Antibody substitutions against an ArsR-type helix-turn-helix protein

The target, an HTH arsR-type domain-containing protein from Bacillota: MNDHKSFQTCVKIYKALGEPTRLRIVQLLGRHGELSCMELLERLQLSAGSTVSHHLRLLLDCDLLALRKEGTYHYYSLQEQMLRQYAPAIAPDHGETEPTGG

The starting antibody Fv: VH: QVQLVQSGAEVKKPGASVKVSCKAFGYISTDDSIHWVRQAPGQGLEWVGWIDPDSGETNYAQKFQGRVTMTRDTSISTAYMELSRLRSDDTAVYYCARLQMFGPVLDIWGQGTMVTVSS VL: DIQMTQSPSSVSASVGDRVTIACRASESIRIALNWYQQRPGKAPQLLIYAARYLHSGVPSRFSGSGSGTDFTLTINSLQPEDFATYYCQQNDRSPITFGGGTKLEIK

Predicted structure:
């Protein structure tokens, strides 16, 4: 788990977070806890032609999200430990004011 | 480029069974469930059930409980639906469709398999 | 189970017309409403998901709206290839259920 693995993990995470829709997904999941794809679509107000599934796959692949299956329905949540470790400025603080640049 | 290809048409007598196959090309089957939907001639769409290709877990519409069995063979990316004790009102086109894991929508459909039940 | 009621069951219209198809759920399904187009002899194809999002490759003359129990599919400037049957489908909860369909006939 040491320097080489951590560096490559960090690169994957920053690539995944370097996109406005994916960053917004992380913020929504931090605020609401667990959401389905449909619930994310409701809140994101995406234009036609955008696909939230692509964004969710990228975030899952770098272990920023966890997936819970319930029958045919899929629910997403943050792996908050990963955020605190690799991108603490974005990690949720659970019901306090939104993070500021400080 | 993602396709579901189904087995050919079947003609059966009442009381027999039919097994329809659905082979997936161009995607990883572990991420998506396969749903089966039927359509009697001139009628609307009716959900039969689903199978999770990863776990093998199934769920069937109450109407078909006890008569339908869904299975899969992950080594050849194929799902199956078997319907037993066929009746004339089981005459329909049977579709398989992919429920996309990230959006619960049936985004890829097979071409359909006509099953005709007649004496 | 959630019952999905479509209206009208059929409609005749001319090329260039605006057509609206309604779908009503027996209880709230939030935005979990999909629309499918089925041309004669073909499998259904996804048209709209989550009430209002166009599937990839769907022309912009198609639009969807609604939430809760009442939903609409609108086709602006009807084209000859839009002759088909349209189905709504809820996926808010199991089992998924379909509307009865609306057959669109072009005069």
């Amino acid at each position: 788990m040491n320097d080489h693995k951590s560096f490559q993990t960090c690169v994957k995470i920053y690539k995944a977070l370097g996109e406005p829709t994916r960053l917004r997904i992380v913020q929504l999941l931090g605020r609401h806890g667990e959401l389905s794809c449909m619930e994310l679509l409701e809140r994101l107000q995406l234009s036609a032609g955008s696909t939230v599934s692509h964004h969710l796959r990228l975030l899952l692949d770098c272990d920023l999200l966890a997936l819970r299956k319930e029958g045919t329905y899929h629910y997403y949540s943050l792996q908050e430990q990963m955020l605190r470790q690799y991108a603490p400025a974005i990690a949720p603080d659970h019901g306090e004011t939104e993070p500021t640049g400080g | 480029q993602v396709q579901l290809v189904q087995s050919g048409a079947e003609v059966k007598k009442p009381g027999a069974s039919v097994k329809v196959s659905c082979k997936a090309f161009g995607y990883i089957s572990t991420d998506d469930s396969i749903h089966w939907v039927r359509q009697a001639p001139g009628q609307g769409l009716e959900w039969v059930g689903w199978i999770d290709p990863d776990s093998g877990e199934t769920n069937y519409a109450q109407k078909f409980q006890g008569r339908v069995t869904m299975t899969r063979d992950t080594s050849i990316s194929t799902a199956y639906m078997e319907l037993s004790r066929l009746r004339s009102d089981d005459t329909a086109v049977y579709y398989c469709a992919r429920l996309q894991m990230f959006g619960p929508v049936l985004d890829i459909w097979g071409q359909g398999t006509m099953v005709t039940v007649s004496s | 189970d959630i019952q999905m009621t479509q209206s009208p069951s059929s409609v005749s219209a001319s090329v260039g017309d605006r057509v609206t198809i309604a779908c009503r759920a027996s209880e709230s399904i939030r935005i979990a409403l999909n629309w499918y187009q089925q041309r004669p002899g073909k499998a259904p194809q996804l048209l709209i998901y989550a009430a209002r999002y166009l599937h990839s490759g769907v022309p912009s003359r198609f639009s969807g709206s609604g939430s809760g129990t009442d939903f609409t599919l609108t086709i602006n400037s009807l084209q000859p290839e839009d002759f088909a049957t349209y189905y709504c489908q809820q996926n808010d909860r199991s089992p998924i259920t379909f509307g009865g369909g609306t057959k669109l006939e072009i005069k």

The target site includes helical residues around Met38 and Arg57, a loop around Leu46, and a strand-and-loop stretch from Leu67 to Tyr76. Antibody residues are marked heavy or light and numbered sequentially along each chain. All structures and binding effects here are computed, not measured. Each round alters the template, the best design so far.

In round 1, what comes of heavy Q100Y and light S94W, where glutamine hydrogen-bonds to target Ser53 and serine grazes target Tyr73? The pair is expected to enhance affinity and enters the template. Tyrosine packs against Ser53, tryptophan's backbone bonds to Tyr73, and light CDR2 gains contacts with target Leu46 and Ala48, perhaps reflecting a better overall fit.

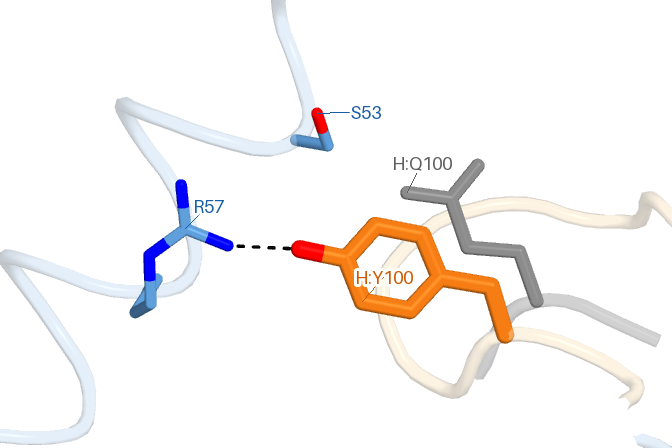
Heavy Q100Y beside target Ser53 and Arg57, with the old side chain gray, the new orange and target residues blue. Throughout, dashed lines are the polar contacts of just the one model drawn; only those that persist from model to model count as bonds in the text.

Heavy Asp31 salt-bridges target Lys69 and bonds through its backbone to target His74, while heavy Gly103 has no steady partner. How do D31E and G103I fare? They are about level by the score, so the template stays. Glutamate keeps the bridge and isoleucine meets target Val52 and Ser53, but light-chain contacts shift, so gains and losses may cancel.

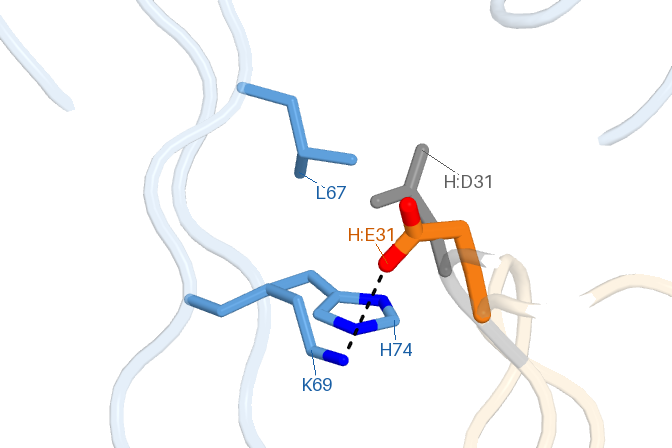
Heavy D31E with target Leu67, Lys69 and His74.

What happens with light R52K and N91F, when arginine bonds to the target Leu46 backbone and asparagine's backbone bonds to target Tyr73? The variant is inferior by the score and is dropped. Both new residues only brush those partners, and light Ala32 leaves target Met38. Lysine keeps the charge but may lack arginine's hydrogen-bonding reach.

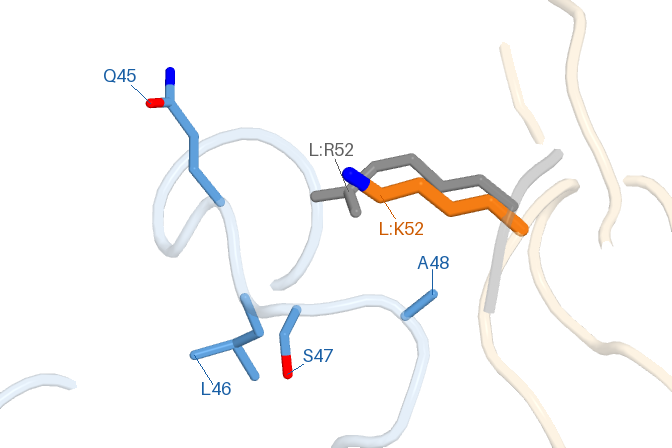
Light R52K beside target Gln45 through Ala48.

Heavy Leu99 rests on target Thr72, and light Asp92 skims target Tyr73. What do L99I and D92Y change? Predicted affinity is about the same, and the template stands. Isoleucine preserves the Thr72 packing, while tyrosine reaches target Met38 as light Ala32 loses it, possibly an even trade.

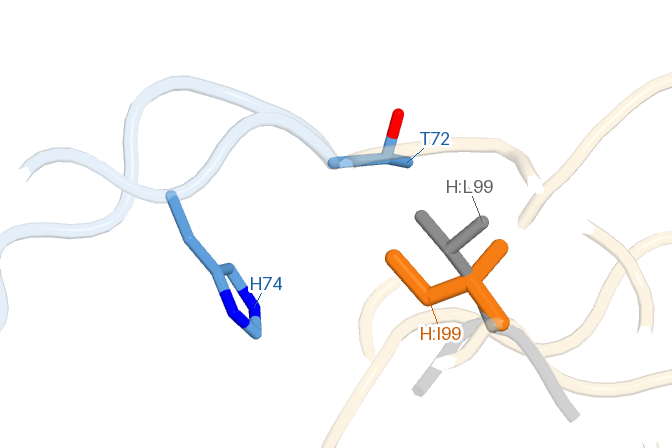
Heavy L99I with target Thr72 and His74.

Round 5 makes heavy Y100K and G103A, replacing the ring against target Ser53 and a glycine without lasting contact. What follows? The pair is expected to reduce affinity greatly and is discarded. No reliable bound arrangement emerges, so contacts cannot explain the result, although lysine near target Arg57 could be repelled.

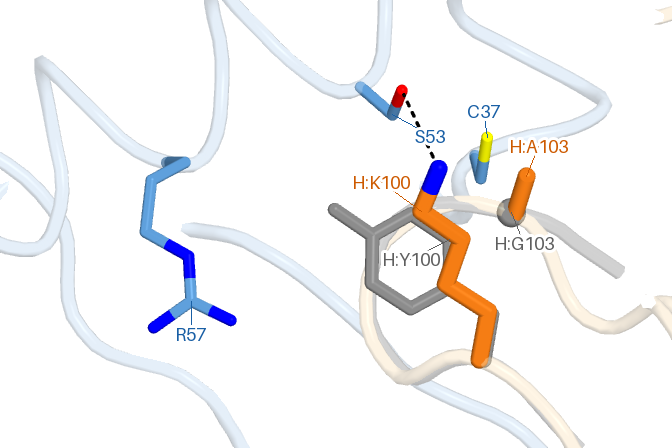
Heavy Y100K and G103A with target Cys37, Ser53 and Arg57.

Light Tyr53 lies against target Leu41, Leu46 and Ala48 and bonds to the Leu46 backbone; light Arg93 grazes target Tyr73. Where do Y53F and R93D rank? They roughly tie with the template, which remains. Phenylalanine keeps the packing without the hydrogen bond, and aspartate's backbone bonds to Tyr73. The ring may matter more than its hydroxyl.

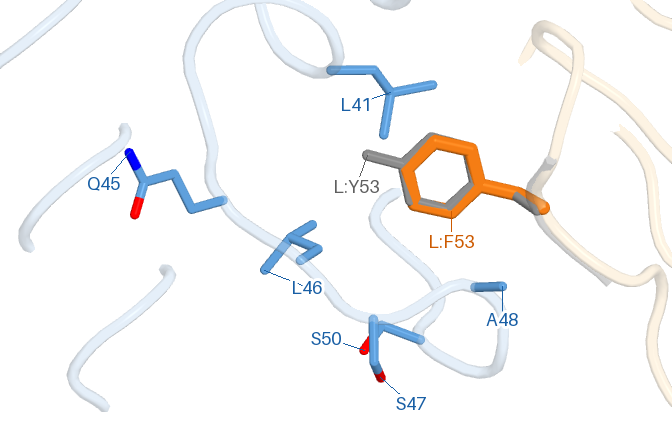
Light Y53F near target Leu41, Leu46 and Ala48.

What about heavy D31Q and Y100A, at the salt bridge to target Lys69 and the ring on target Ser53? By the score this design is inferior, and it is set aside. Glutamine makes only glancing contacts and alanine no steady ones. Lost charge, lost packing or both could be responsible.

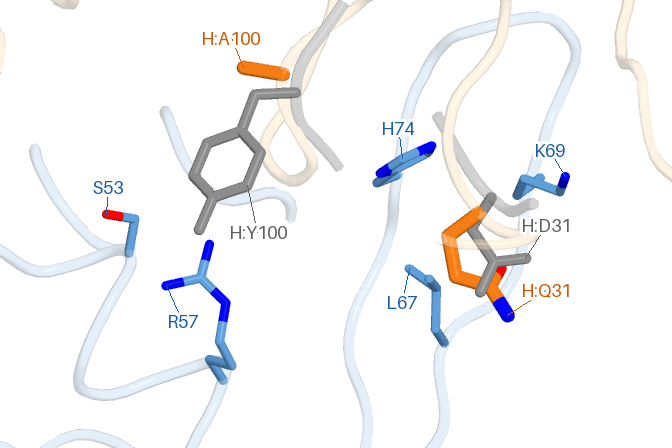
Heavy D31Q and Y100A with target Ser53, Arg57, Leu67, Lys69 and His74.

Neither heavy Ser55 nor heavy Pro104 steadily touches the target in this template. What do S55D and P104D bring? They are expected to enhance affinity greatly, and both carry forward. Asp55 still has no steady partner, but Asp104 packs against target Tyr73 and hydrogen-bonds to the backbone and side chain of target His74, which loses its bond to heavy Met101. The carboxylate at 104 probably suits these donors, though its effect is not isolated.

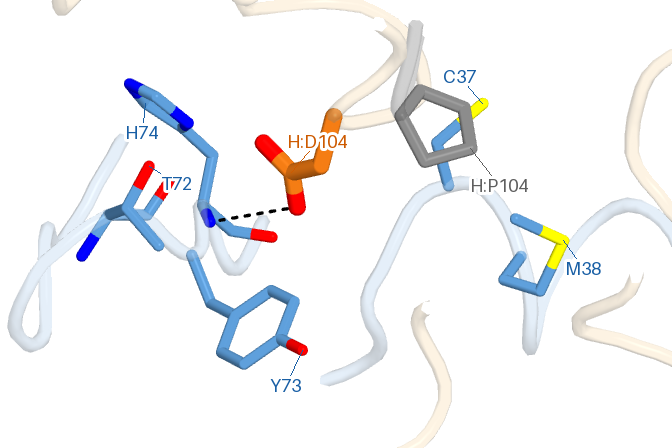
Heavy P104D near target Thr72, Tyr73 and His74.

Heavy Phe102 nestles among target Ser53, Leu56, Arg57, Leu60 and Tyr76, and light Ile31 against target Met38, Leu41 and Glu42. How do F102V and I31E compare? The result is far inferior by the score and is not kept. The antibody shifts, valine reaches only Ser53 and Leu56, and glutamate scarcely meets Met38. Valine likely underfills its patch, while glutamate may suit neither nonpolar neighbors nor Glu42.

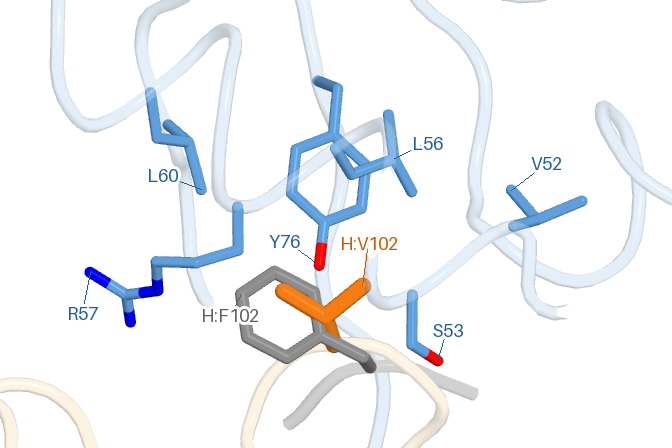
Heavy F102V among target Ser53, Leu56, Arg57, Leu60 and Tyr76.

In round 10, what do light Y53V and D92I do, where tyrosine covers target Leu41 and Leu46 through Ala48 and aspartate skims target Tyr73? They are expected to reduce affinity sharply, so the template holds. Valine makes no steady contact, light Leu54 loses its backbone bond to Ala48, and isoleucine remains peripheral. Since phenylalanine is tolerated at 53, the missing ring is the likelier cause.

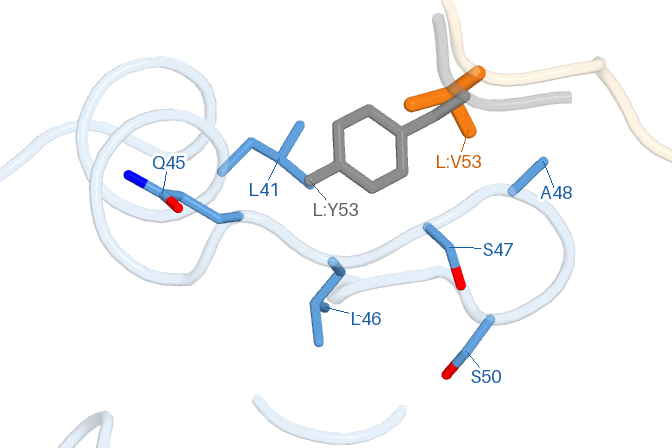
Light Y53V near target Leu41, Leu46, Ser47 and Ala48.

Heavy Gly103 just reaches target Cys37, and light Leu54 shares a backbone hydrogen bond with target Ala48. What results from G103F and L54Y? This variant is far inferior by the score and is dropped. Phenylalanine contacts target Cys37, Leu41, Gly49 and Ser53, but the Ala48 bond disappears and light Ile31 leaves Leu41. The ring at 103 may crowd its neighbors, or tyrosine may disturb light CDR2.

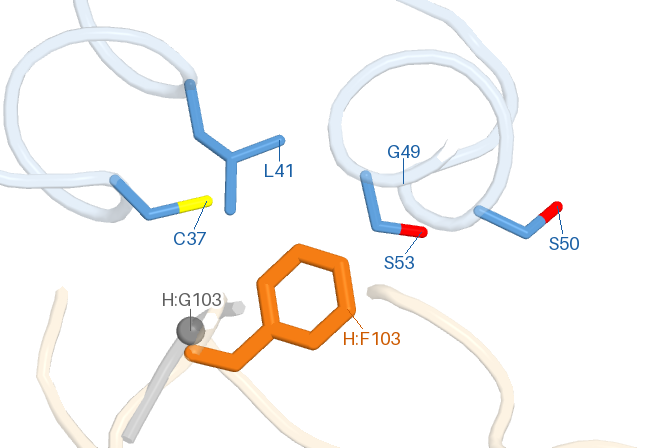
Heavy G103F among target Cys37, Leu41, Gly49 and Ser53.

How does the design respond to heavy D104G and light Y49K, given aspartate's bonds to target His74 and the framework tyrosine's packing against target Leu41? The substitutions are expected to reduce affinity greatly, and neither is retained. The complex cannot be placed reliably, leaving new contacts unknown. Removing both a polar anchor and an aromatic surface is a plausible cause.

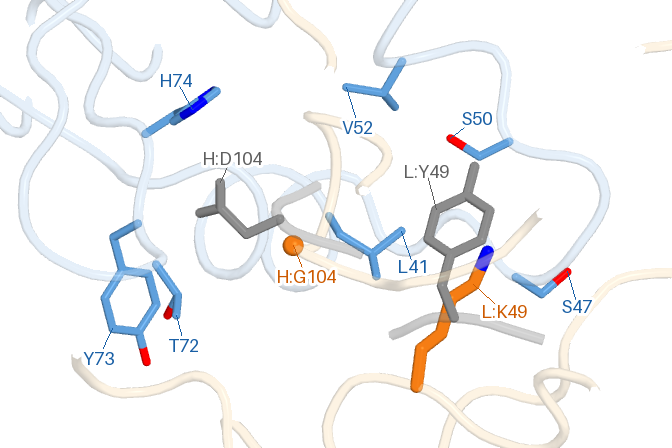
Heavy D104G and light Y49K with target Leu41, Tyr73 and His74.

Light Arg30 salt-bridges target Glu39, while light Arg93 brushes target Tyr73. What is the effect of R30N and R93W? Far inferior by the score, the pair is set aside. Asparagine bonds to target Glu42 instead, tryptophan hardly engages, and light Ile31 and Ala32 both leave target Met38. The bridge may help hold light CDR1 against this helix.

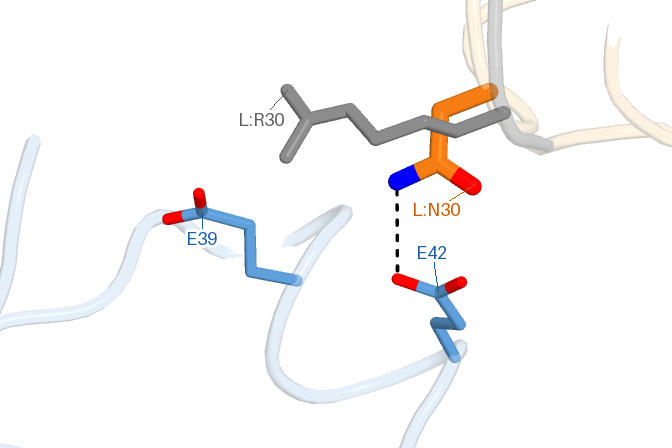
Light R30N with target Glu39 and Glu42.

Heavy Met101 lies on target Leu67 and His74, its backbone bonded to target Tyr76, and heavy Gly103 grazes target Cys37. Where do M101Q and G103I lead? The design is superior by the score and becomes the template. Glutamine packs against His74 and bonds to it through its backbone, while isoleucine covers Cys37 and target Ser53. Heavy Phe102 takes over the Tyr76 bond but leaves Ser53 and target Leu56. Isoleucine may fill spare room, though round 2 suggests that any benefit depends on context.

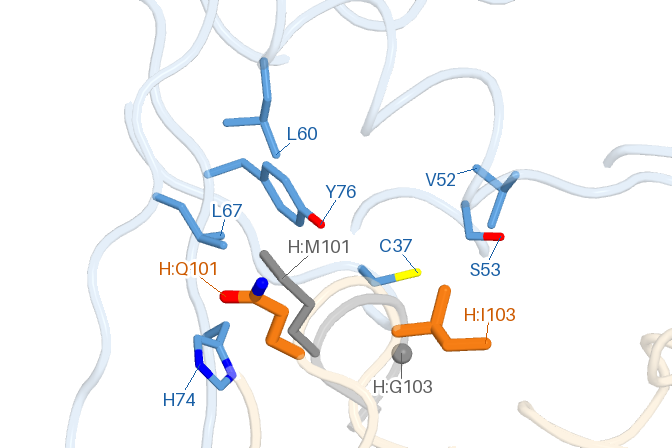
Heavy M101Q and G103I with target Cys37, Ser53, Leu67, His74 and Tyr76.

Heavy Tyr100 now hydrogen-bonds to target Arg57, and heavy Asp104 to target His74. What do Y100Q and D104L yield? They are expected to reduce affinity steeply, leaving the template unchanged. Glutamine bonds to target Ser53, and leucine retains packing against target Tyr73 but no His74 bonds. Bulk alone seems insufficient at 104, though losing tyrosine may also contribute.

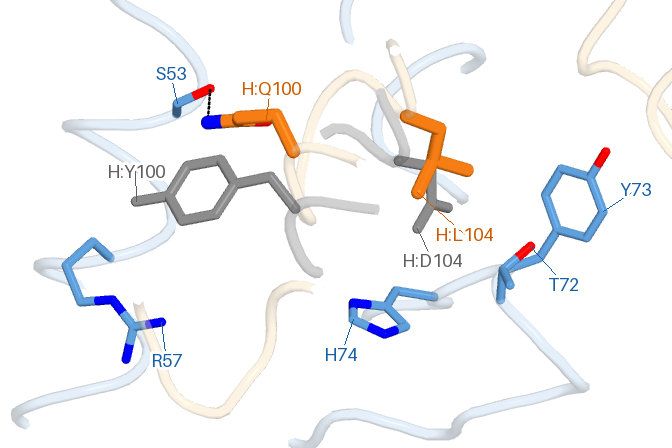
Heavy D104L and Y100Q with target Ser53, Arg57, Tyr73 and His74.

What of light A32I and I96F, where alanine sits against target Met38 and isoleucine skims target Tyr73? The pair is inferior by the score and is not adopted. Ile32 keeps Met38 and Phe96 packs against target Thr72 and Tyr73, but heavy CDR3 loses backbone bonds to target His74 and Tyr76. The added bulk may displace that loop.

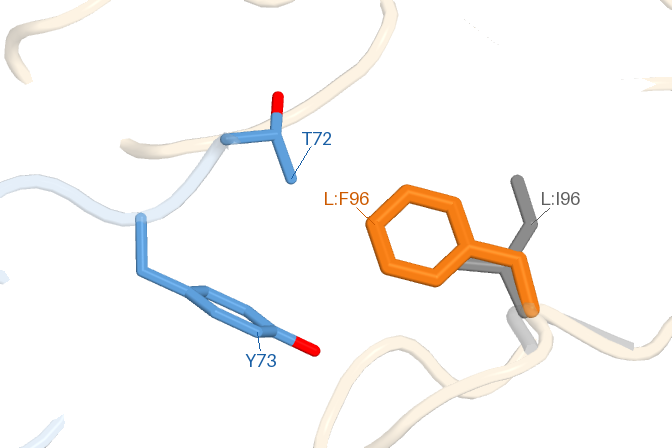
Light I96F with target Thr72 and Tyr73.

The best design overall comes from round 14 and is far superior to the start by the score. It carries heavy S55D, Q100Y, M101Q, G103I and P104D with light S94W, and its interface is predicted with confidence.

Its sequence: VH: QVQLVQSGAEVKKPGASVKVSCKAFGYISTDDSIHWVRQAPGQGLEWVGWIDPDDGETNYAQKFQGRVTMTRDTSISTAYMELSRLRSDDTAVYYCARLYQFIDVLDIWGQGTMVTVSS VL: DIQMTQSPSSVSASVGDRVTIACRASESIRIALNWYQQRPGKAPQLLIYAARYLHSGVPSRFSGSGSGTDFTLTINSLQPEDFATYYCQQNDRWPITFGGGTKLEIK

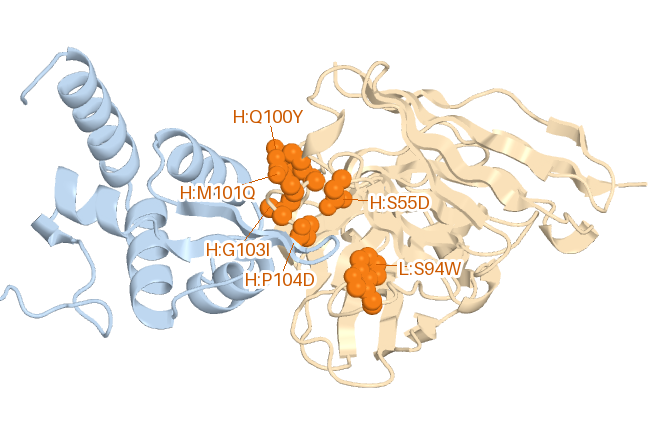
The whole final complex, with the target pale blue, the antibody pale orange and side chains that differ from the start as orange spheres.

The predictions favor a heavy CDR3 that mixes packing with hydrogen bonds: Tyr100 toward target Arg57, a large hydrophobic Phe102 against target Arg57, Leu60 and Leu67, and Asp104 at target His74, with Gln101 and Ile103 favored as a pair. Nearby, heavy His35, Trp50 and Leu99 surround target Thr72, and heavy Asp52 pairs with target Lys69.

On the light chain, they favor a positive Arg30 at target Glu39, nonpolar Ile31 and small Ala32 at target Met38, and rings at 49 and 53 against target Leu41. Light Arg52 and Leu54 bond to the backbone of the target's Leu46 loop, while light Asn91 and Trp94 engage target Tyr73.

Because substitutions come in pairs, these preferences are inferences. The predictions argue against removing the contacting rings, giving up the charge at heavy 104 or light 30, and adding bulk that gains packing at the cost of backbone hydrogen bonds.